The target is a DUF7738 domain-containing protein from Herbaspirillum.

Target sequence: MQEHIITSYVGVGPLKFGMTRDEVHQILGEPLSVDKSWCSEELTEYWSENGLQLTYSETDERLLEISLYPNLQNVQLNGLKLFEVPGRYAFKVLHDWDDAPLAIAGATIFLKLGLAAGGFLHDDDDDKAIAVFAKGRWDDFA

Starting nanobody, numbered sequentially along the chain: QVQLVETGGGLVQPGGSLRLSCTASGFRLSPYKVTWYRQAPGKQRELVAVISNLGLEINYTDSVRGRFTISRDNTKNMVYLQMNSLKPEDTAVYYCNVFPRDSWGQGTQVTVSS

Predicted structure:
């Protein structure tokens, strides 16, 4: 994938929440590694060490979260290129779009935007991370 | 140079507290799940705590739940294990591990005794 356009609660580019692993593999090919969560029994598939990670529900292995890291090209929400502008600017714009985010552990959860962001206020741009999630996934923090 | 280093171990009396740190150098922790393990002499290495890449999922083995707290600060490229109400059974070498890189540090000794 050369474009990573986030559509809140829908997906990222051709990847849509609710897809099976087989449907994802037809788009992305085979992952480099796979891991099962000790927490939730959810599977996570990795296409690079610090790029694209996809998490599937425990019950029916349907895509419910897409994690995006700075080595991905053209990661954007509403025209904002999240990894290509200064992190403090991107964070300010996200906060303007959702003025009541939740601070949890090392992340900020923007439920109005369907994503969590980490590392945007850091000096090192390689610390940035975005997790885009399906509706309902993180509502319990609200 | 790619490295994980555990620090913060030591000798403590039962009921005491220690804070362990896992520091990465040569790479960023942000995309990785981080797991603390421990190994007592003559025993197999066991899972202690896990924290997901953004810190939104956390779990503990039953024997430490309510006493230990895992956290991460990706700004500092560090993961912590706050250990409270320590017991002699917690005596072990503690290791951090990152996945999918599957990297290990040298460990830090925690000794809980009178």
């Amino acid at each position: 994938m050369q474009e990573h356009i986030i559509t809140s609660y829908v997906g990222v580019g051709p990847l849509k929440f609710g897809m099976t692993r087989d449907e994802v593999h037809q788009i992305l090919g085979e992952p480099l590694s796979v891991d099962k969560s000790w927490c939730s029994e959810e599977l996570t598939e990795y296409w690079s060490e610090n790029g694209l990670q996809l998490t599937y529900s425990e019950t029916d292995e349907r895509l419910l979260e897409i994690s995006l890291y700075p080595n991905l090209q053209n990661v954007q929400l509403n025209g904002l290129k999240l990894f290509e502008v200064p992190g403090r600017y991107a964070f300010k714009v996200l906060h303007d779009w959702d003025d009541a985010p939740l601070a949890i552990a090392g992340a900020t959860i923007f439920l109005k935007l369907g994503l969590a962001a980490g590392g945007f206020l850091h000096d090192d741009d390689d610390d940035k991370a975005i997790a885009v999630f399906a509706k309902g996934r993180w509502d319990d923090f609200a | 140079q790619v490295q994980l280093v555990e620090t913060g171990g030591g000798l403590v009396q039962p009921g005491g507290s220690l804070r362990l740190s896992c520091t990465a150098s040569g790479f960023r922790l942000s995309p990785y799940k981080v797991t603390w393990y421990r190994q007592a002499p003559g025993k197999q290495r066991e899972l202690v705590a896990v924290i997901s890449n953004l810190g939104l999922e956390i779990n503990y083995t039953d024997s430490v739940r309510g006493r230990f707290t895992i956290s991460r600060d990706n700004t500092k490229n560090m993961v912590y294990l706050q250990m409270n109400s320590l017991k002699p059974e917690d005596t072990a070498v503690y290791y951090c591990n990152v996945f999918p890189r599957d990297s290990w540090g040298q460990g830090t000794q925690v000794t809980v005794s009178s």

All structures and binding outcomes here are computed predictions, and none comes from an experiment.

## Mutant 1: R28E and L54Y

When R28E and L54Y enter the template (the best design so far, here the starting nanobody), predicted binding is greatly weakened. In the template, R28 of CDR1 forms salt bridges with the target's D124 and D127, while L54 of CDR2 rests on the target's A107, A129 and A131. The mutant has no reliable pose. Glutamate may be repelled by the aspartates and tyrosine may crowd the alanines, but the two effects cannot be separated.

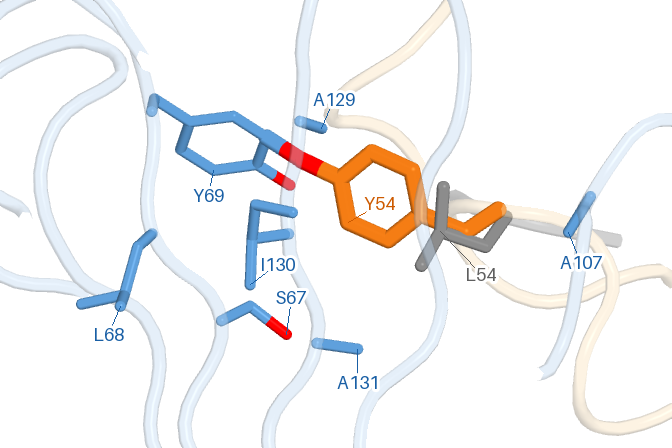
L54Y near the target's A107, A129 and A131, with the old side chain gray, the new one orange and target residues blue. The close-ups each come from a single predicted structure, whose polar contacts are dashed; some don't hold up in repeat predictions, and the text doesn't count them.

## Mutant 2: Y32R, N53W and P100N

In silico, Y32R, N53W and P100N together should lower affinity. R32 trades packing on the target's E49 for a hydrogen bond to its N50. W53 gives up hydrogen bonds to the target's Q53 and Y69 and lies across A116, A117, G118, A129 and A131. In CDR3, N100 loses proline's contact with the target's Y46. The pose shifts, breaking the binder's R28 from the target's D124 and the binder's S30 from D127. The new contacts apparently do not repay these losses.

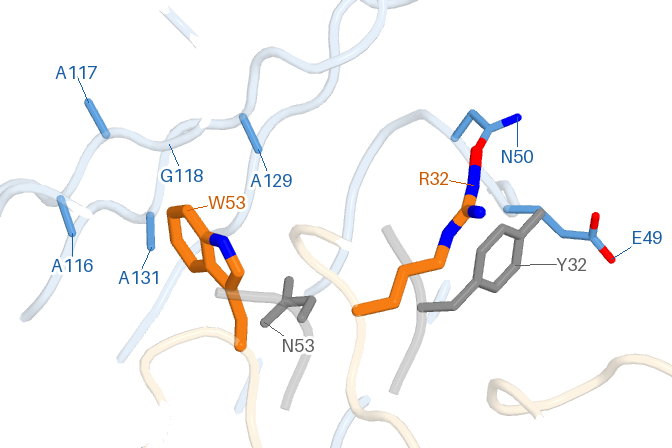
N53W and Y32R with the target's E49, N50, A116 to G118, A129 and A131.

## Mutant 3: R101L

Predicted binding by the R101L mutant resembles that of the template. R101, in CDR3, makes a salt bridge with the target's E49, whereas leucine only grazes the target's N50. The binder's Y32 and P100 also pick up contact with N50. The salt bridge seems dispensable, perhaps because these neighbors compensate. The template keeps arginine.

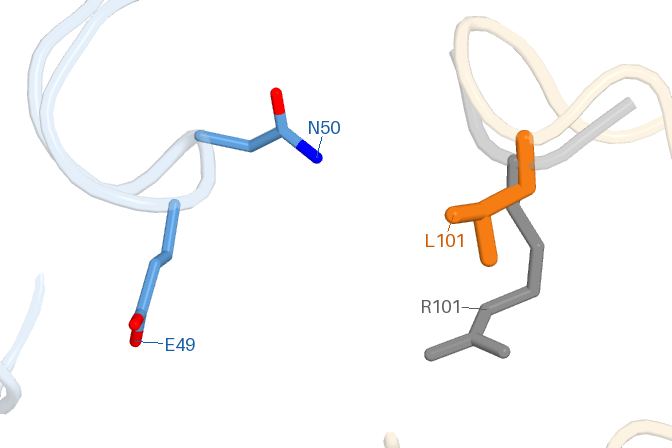
R101L beside the target's E49 and N50.

## Mutant 4: L56N

L56N is predicted to be unfavorable for binding. L56, in CDR2, sits against a hydrophobic patch formed by the target's I104, I109 and W138. Asparagine keeps only W138, and the binder's nearby L54 and E57 lose contacts too. A polar amide is probably a poor substitute for leucine against the two isoleucines.

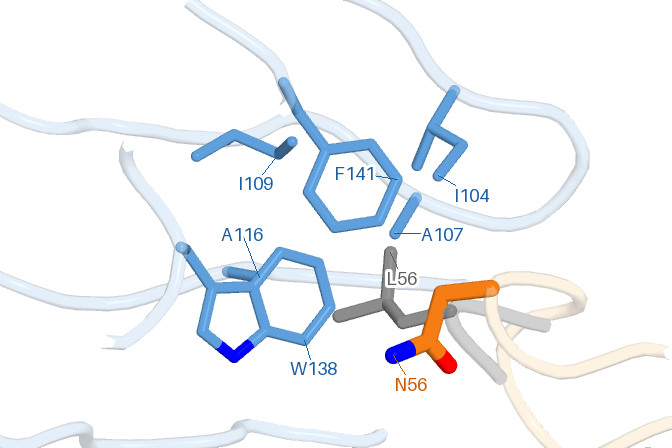
L56N among the target's I104, I109, W138 and F141.

## Mutant 5: L54V

Judged against the template, the L54V mutant's modelled hold on the target is far looser. Leucine's packing on the target's three alanines gives way to no dependable pose at all. Valine is hydrophobic too, but it is shorter and branches next to the backbone, so it may fail to reach these small residues. Shape seems to matter here as well as hydrophobicity.

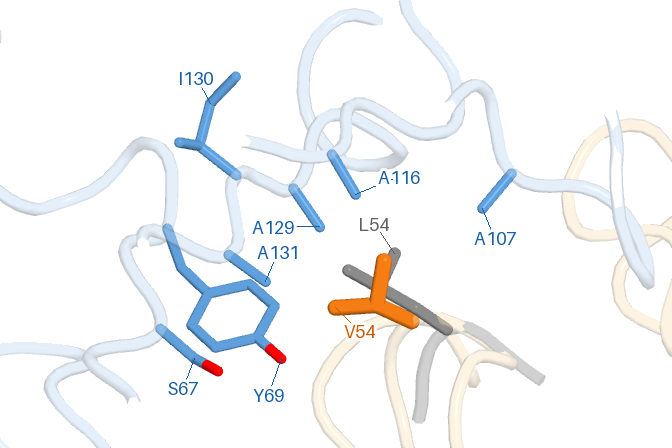
L54V facing the target's A107, A116, A129 and A131.

## Mutant 6: F99R

With F99R in the template, predicted binding is essentially unchanged. F99, in CDR3, lies against the target's V34, D35 and Y46, while arginine merely brushes D35. The aromatic packing thus appears to contribute little, or a positive charge near the aspartate makes up for it. The change is not kept.

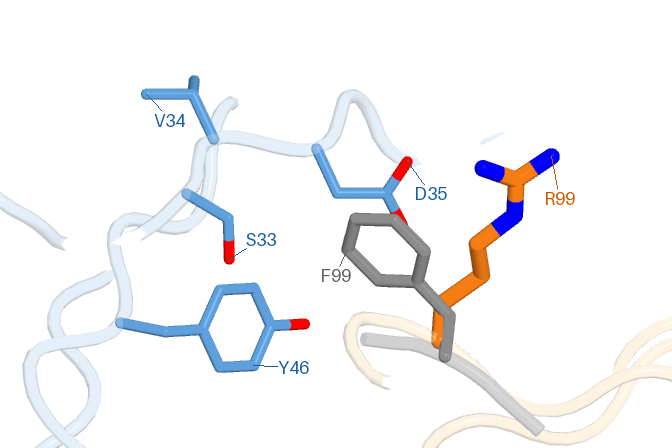
F99R near the target's V34, D35 and Y46.

## Mutant 7: K33M, L56E and F99E

By computation, K33M, L56E and F99E should sharply lower affinity. No credible pose emerges. Methionine cannot form the salt bridge from K33 of CDR1 to the target's D35, E56 brings charge to the hydrophobic patch, and E99 puts an acid where it could repel D35. Any of these could hurt, and mutant 4 already suggests that position 56 dislikes polarity.

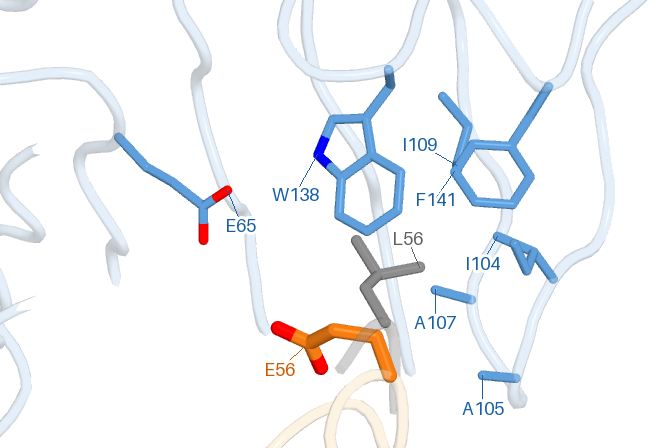
L56E with the target's I104, I109, W138 and F141.

## Mutant 8: L54Q and E57H

Modelled binding by the mutant with L54Q and E57H trails far behind that of the template. Again the complex cannot be placed with confidence. Glutamine offers a polar group to the target's alanines. Histidine replaces E57 of CDR2, which touches the target's C39 and W138, hydrogen bonds to S40 and pairs with R137. Given mutant 5, losing L54 could be enough, though E57H is not tested alone.

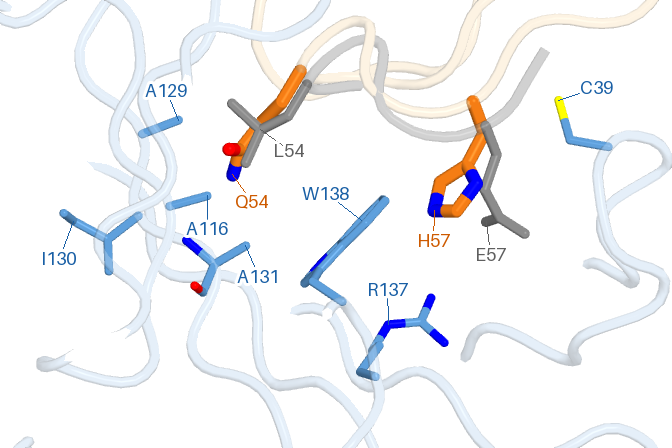
L54Q and E57H with the target's A129, A131, C39, R137 and W138.

## Mutant 9: V50I and E57D

V50I with E57D is predicted to be neutral for binding. Position 50, in CDR2, moves its contact from the target's W38 to C39. The shorter D57 keeps the hydrogen bond to the target's S40 but loses C39, W138 and the R137 salt bridge, and it remains near the like-charged E42. The binder's L56 gains the target's F141. Glutamate's extra contacts look expendable in this combination, and the template stays as it is.

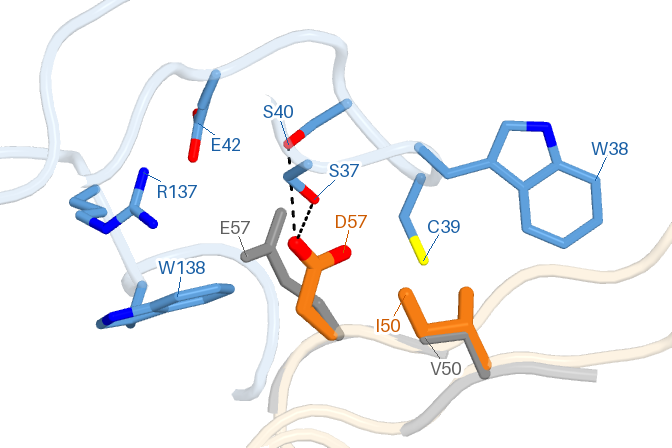
E57D and V50I near the target's W38, C39, S40, E42 and R137.

## Mutant 10: S30I

Compared with the template, the S30I mutant has a firmer predicted hold. S30, in CDR1, touches the target's D127 and hydrogen bonds to its backbone. Isoleucine gives up that bond but packs against both D127 and A129. Covering more of the alanine-rich surface probably outweighs one polar contact, which water could also supply. The gain comes despite the loss of contacts from the binder's L54 to A131 and E57 to R137. S30I joins the template.

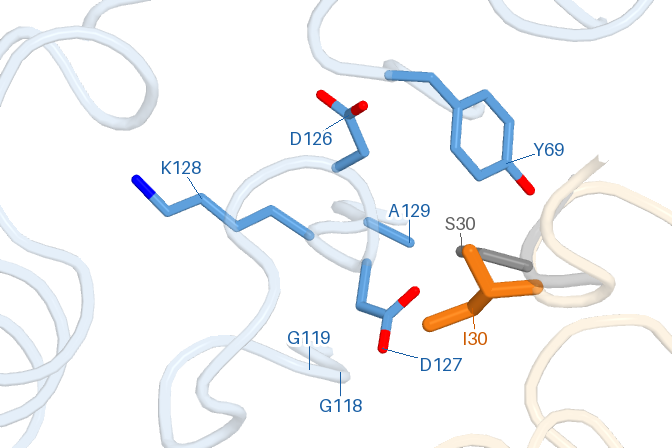
S30I beside the target's D127 and A129.

## Mutant 11: P31Y

When P31Y is introduced, computed binding stays about the same. Like proline, tyrosine at this CDR1 position touches the target's N50 and Y69 and keeps a backbone hydrogen bond to Q53. It adds a hydrogen bond to the backbone of the target's D126, while the binder's R28 loses packing on D124. There seems to be room for a ring but no net benefit, and proline stays.

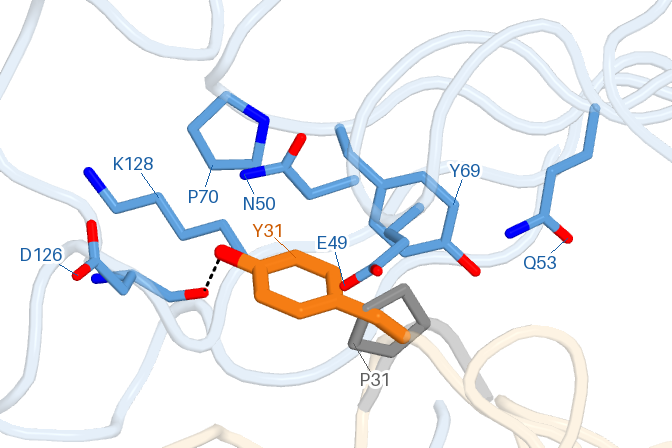
P31Y with the target's N50, Q53, Y69 and D126.

## Mutant 12: K33D, N59I and P100M

In silico, K33D, N59I and P100M should greatly reduce affinity. The mutant yields no trustworthy pose. D33 puts a like charge where lysine pairs with the target's D35. I59, in CDR2, replaces an asparagine that hydrogen bonds to the backbone of the target's W38, and M100 replaces a proline resting on the target's Y46 and E49. Charge reversal is a plausible cause, but nothing isolates it.

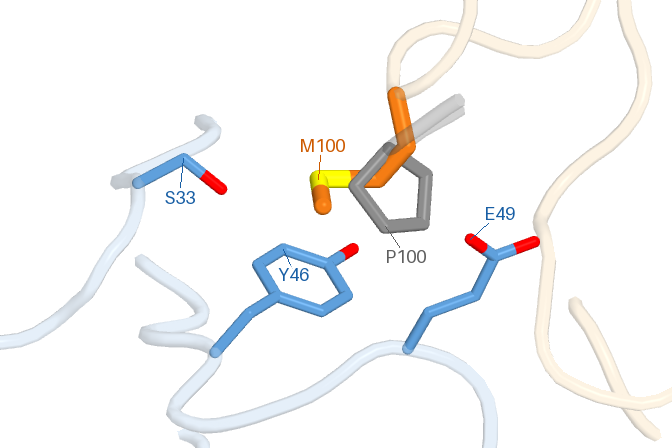
P100M near the target's S33, Y46 and E49.

## Mutant 13: Y32H and N53P

Predicted binding by the mutant with Y32H and N53P surpasses that of the template. H32 still packs against the target's E49, though without the hydrogen bond tyrosine makes in the current template. P53 loses asparagine's hydrogen bonds to the target's Q53 and Y69 and hardly reaches either. These contacts do not explain the gain. Proline might stiffen CDR2 in a shape that presents L54 and L56 well, but neither change can be credited alone. Both are carried forward.

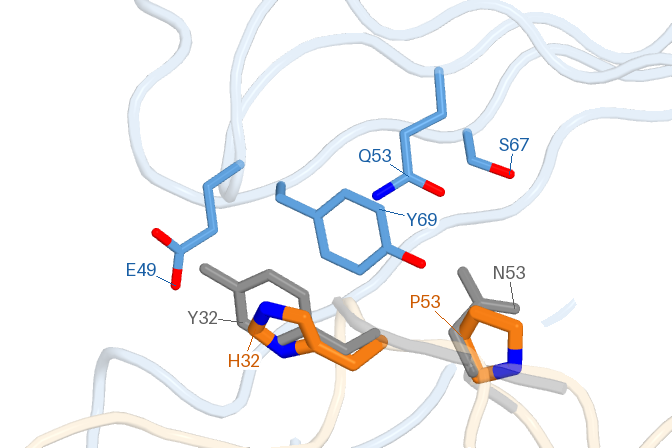
N53P and Y32H with the target's E49, Q53 and Y69.

## Mutant 14: P31L, L56F and P100N

Together, P31L, L56F and P100N are predicted to be highly unfavorable for binding. No convincing pose remains. In the template, L56 now contacts the target's I104, I109, W138 and F141, and phenylalanine may be too bulky for that space. The mutant also removes two prolines, P31 against the target's E49 and Y69 and P100 against Y46, so the cause is uncertain.

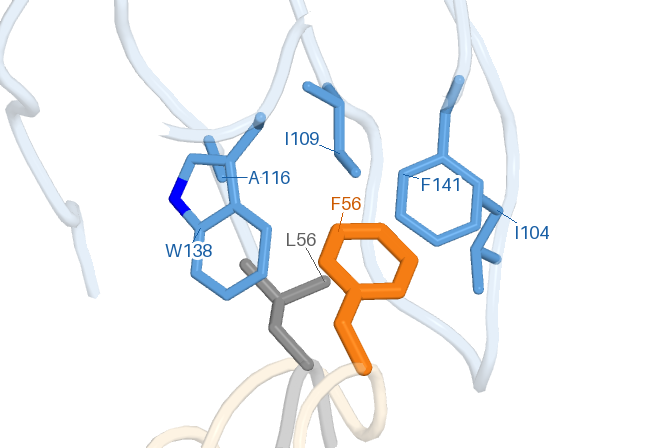
L56F among the target's I104, I109, W138 and F141.

## Mutant 15: P31F, G55A and L56I

Relative to the template, the mutant with P31F, G55A and L56I has a much looser modelled hold. F31 keeps the target's Y69 and the backbone bond to Q53, exchanging E49 for N50 and P70. A55, like glycine, only skims the target near I104. I56 loses the target's I109. These modest differences hardly explain so large a drop. Since tyrosine is tolerated at position 31 in an earlier template, suspicion falls on CDR2, where alanine may strain the turn and isoleucine may fit less well.

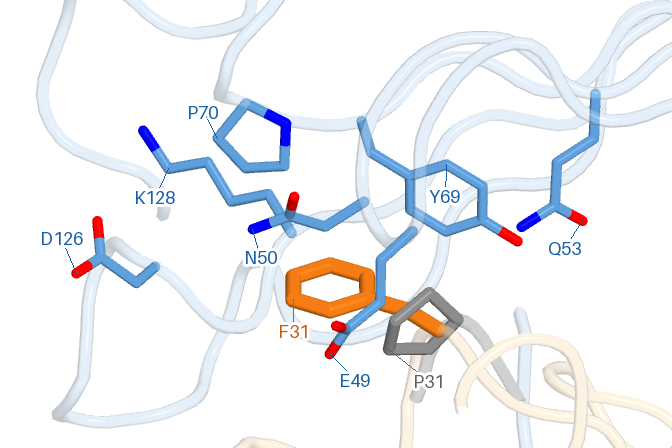
P31F with the target's N50, Q53, Y69 and P70.

## Mutant 16: V50F, E57S and F99K

When V50F, E57S and F99K enter the template, predicted binding improves. F50 makes no consistent target contact, whereas valine touches W38. S57 loses the hydrogen bond to the target's S40 and only grazes R137 and W138, but it removes a negative charge near E42. K99 gives up phenylalanine's packing and lightly touches the target's D35 and Y46, while the binder's P100 regains E49. With direct contacts mostly lost, a better charge match to the acidic site is a possible explanation, though no single change is isolated. All three are kept.

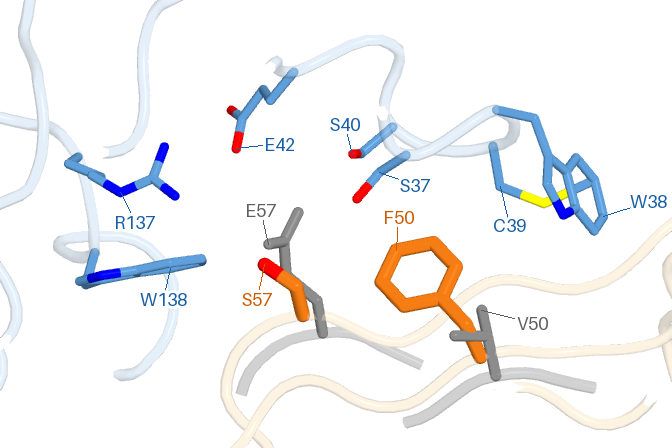
E57S and V50F near the target's W38, S40, E42, R137 and W138.

## What the target asks of a binder

The best design overall carries S30I, Y32H, V50F, N53P, E57S and F99K. It is predicted to bind far better than the starting nanobody, with a confidently modelled interface.

Final sequence: QVQLVETGGGLVQPGGSLRLSCTASGFRLIPHKVTWYRQAPGKQRELVAFISPLGLSINYTDSVRGRFTISRDNTKNMVYLQMNSLKPEDTAVYYCNVKPRDSWGQGTQVTVSS

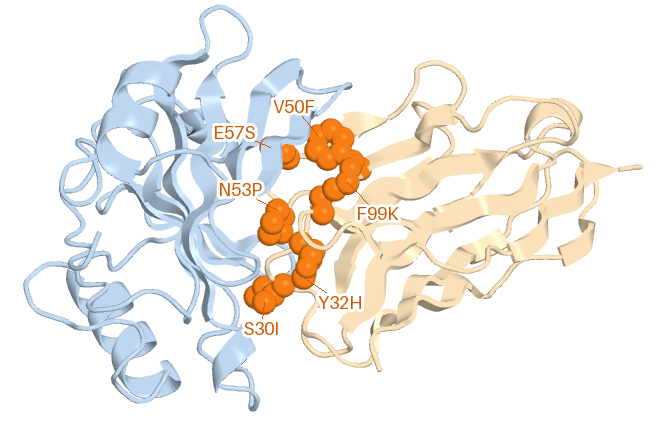
The final complex, with the target pale blue, the binder pale orange and side chains that differ from the start as orange spheres.

The predictions favor a closely fitted hydrophobic center. The binder's L54 covers the target's A107, A116 and A129, and L56 meets I104, I109, W138 and F141. Every mutant replacing either leucine fares worse, although only L54V and L56N are tested alone. A hydrophobic side chain at position 30 extends this center over the target's A129 and is the one gain traceable to a single change.

Around the center, the predictions favor positive charge facing the target's acids: R28 with D124 and D127, and K33 with D35. Both are replaced only alongside other changes, so their importance is inferred. The binder's H32, P100 and R101 meet the target's E49, although R101 can give way to leucine. The framework's L47 and T61 rest on the target's W38, and neither is varied. Positions 31, 57 and 99 tolerate some substitution, and the best design pairs proline at 53 with histidine at 32, and a small neutral residue at 57 with lysine at 99.

The predictions argue against making positions 54 and 56 polar, bulkier or branched near the backbone, and against placing new acidic side chains opposite the target's aspartates.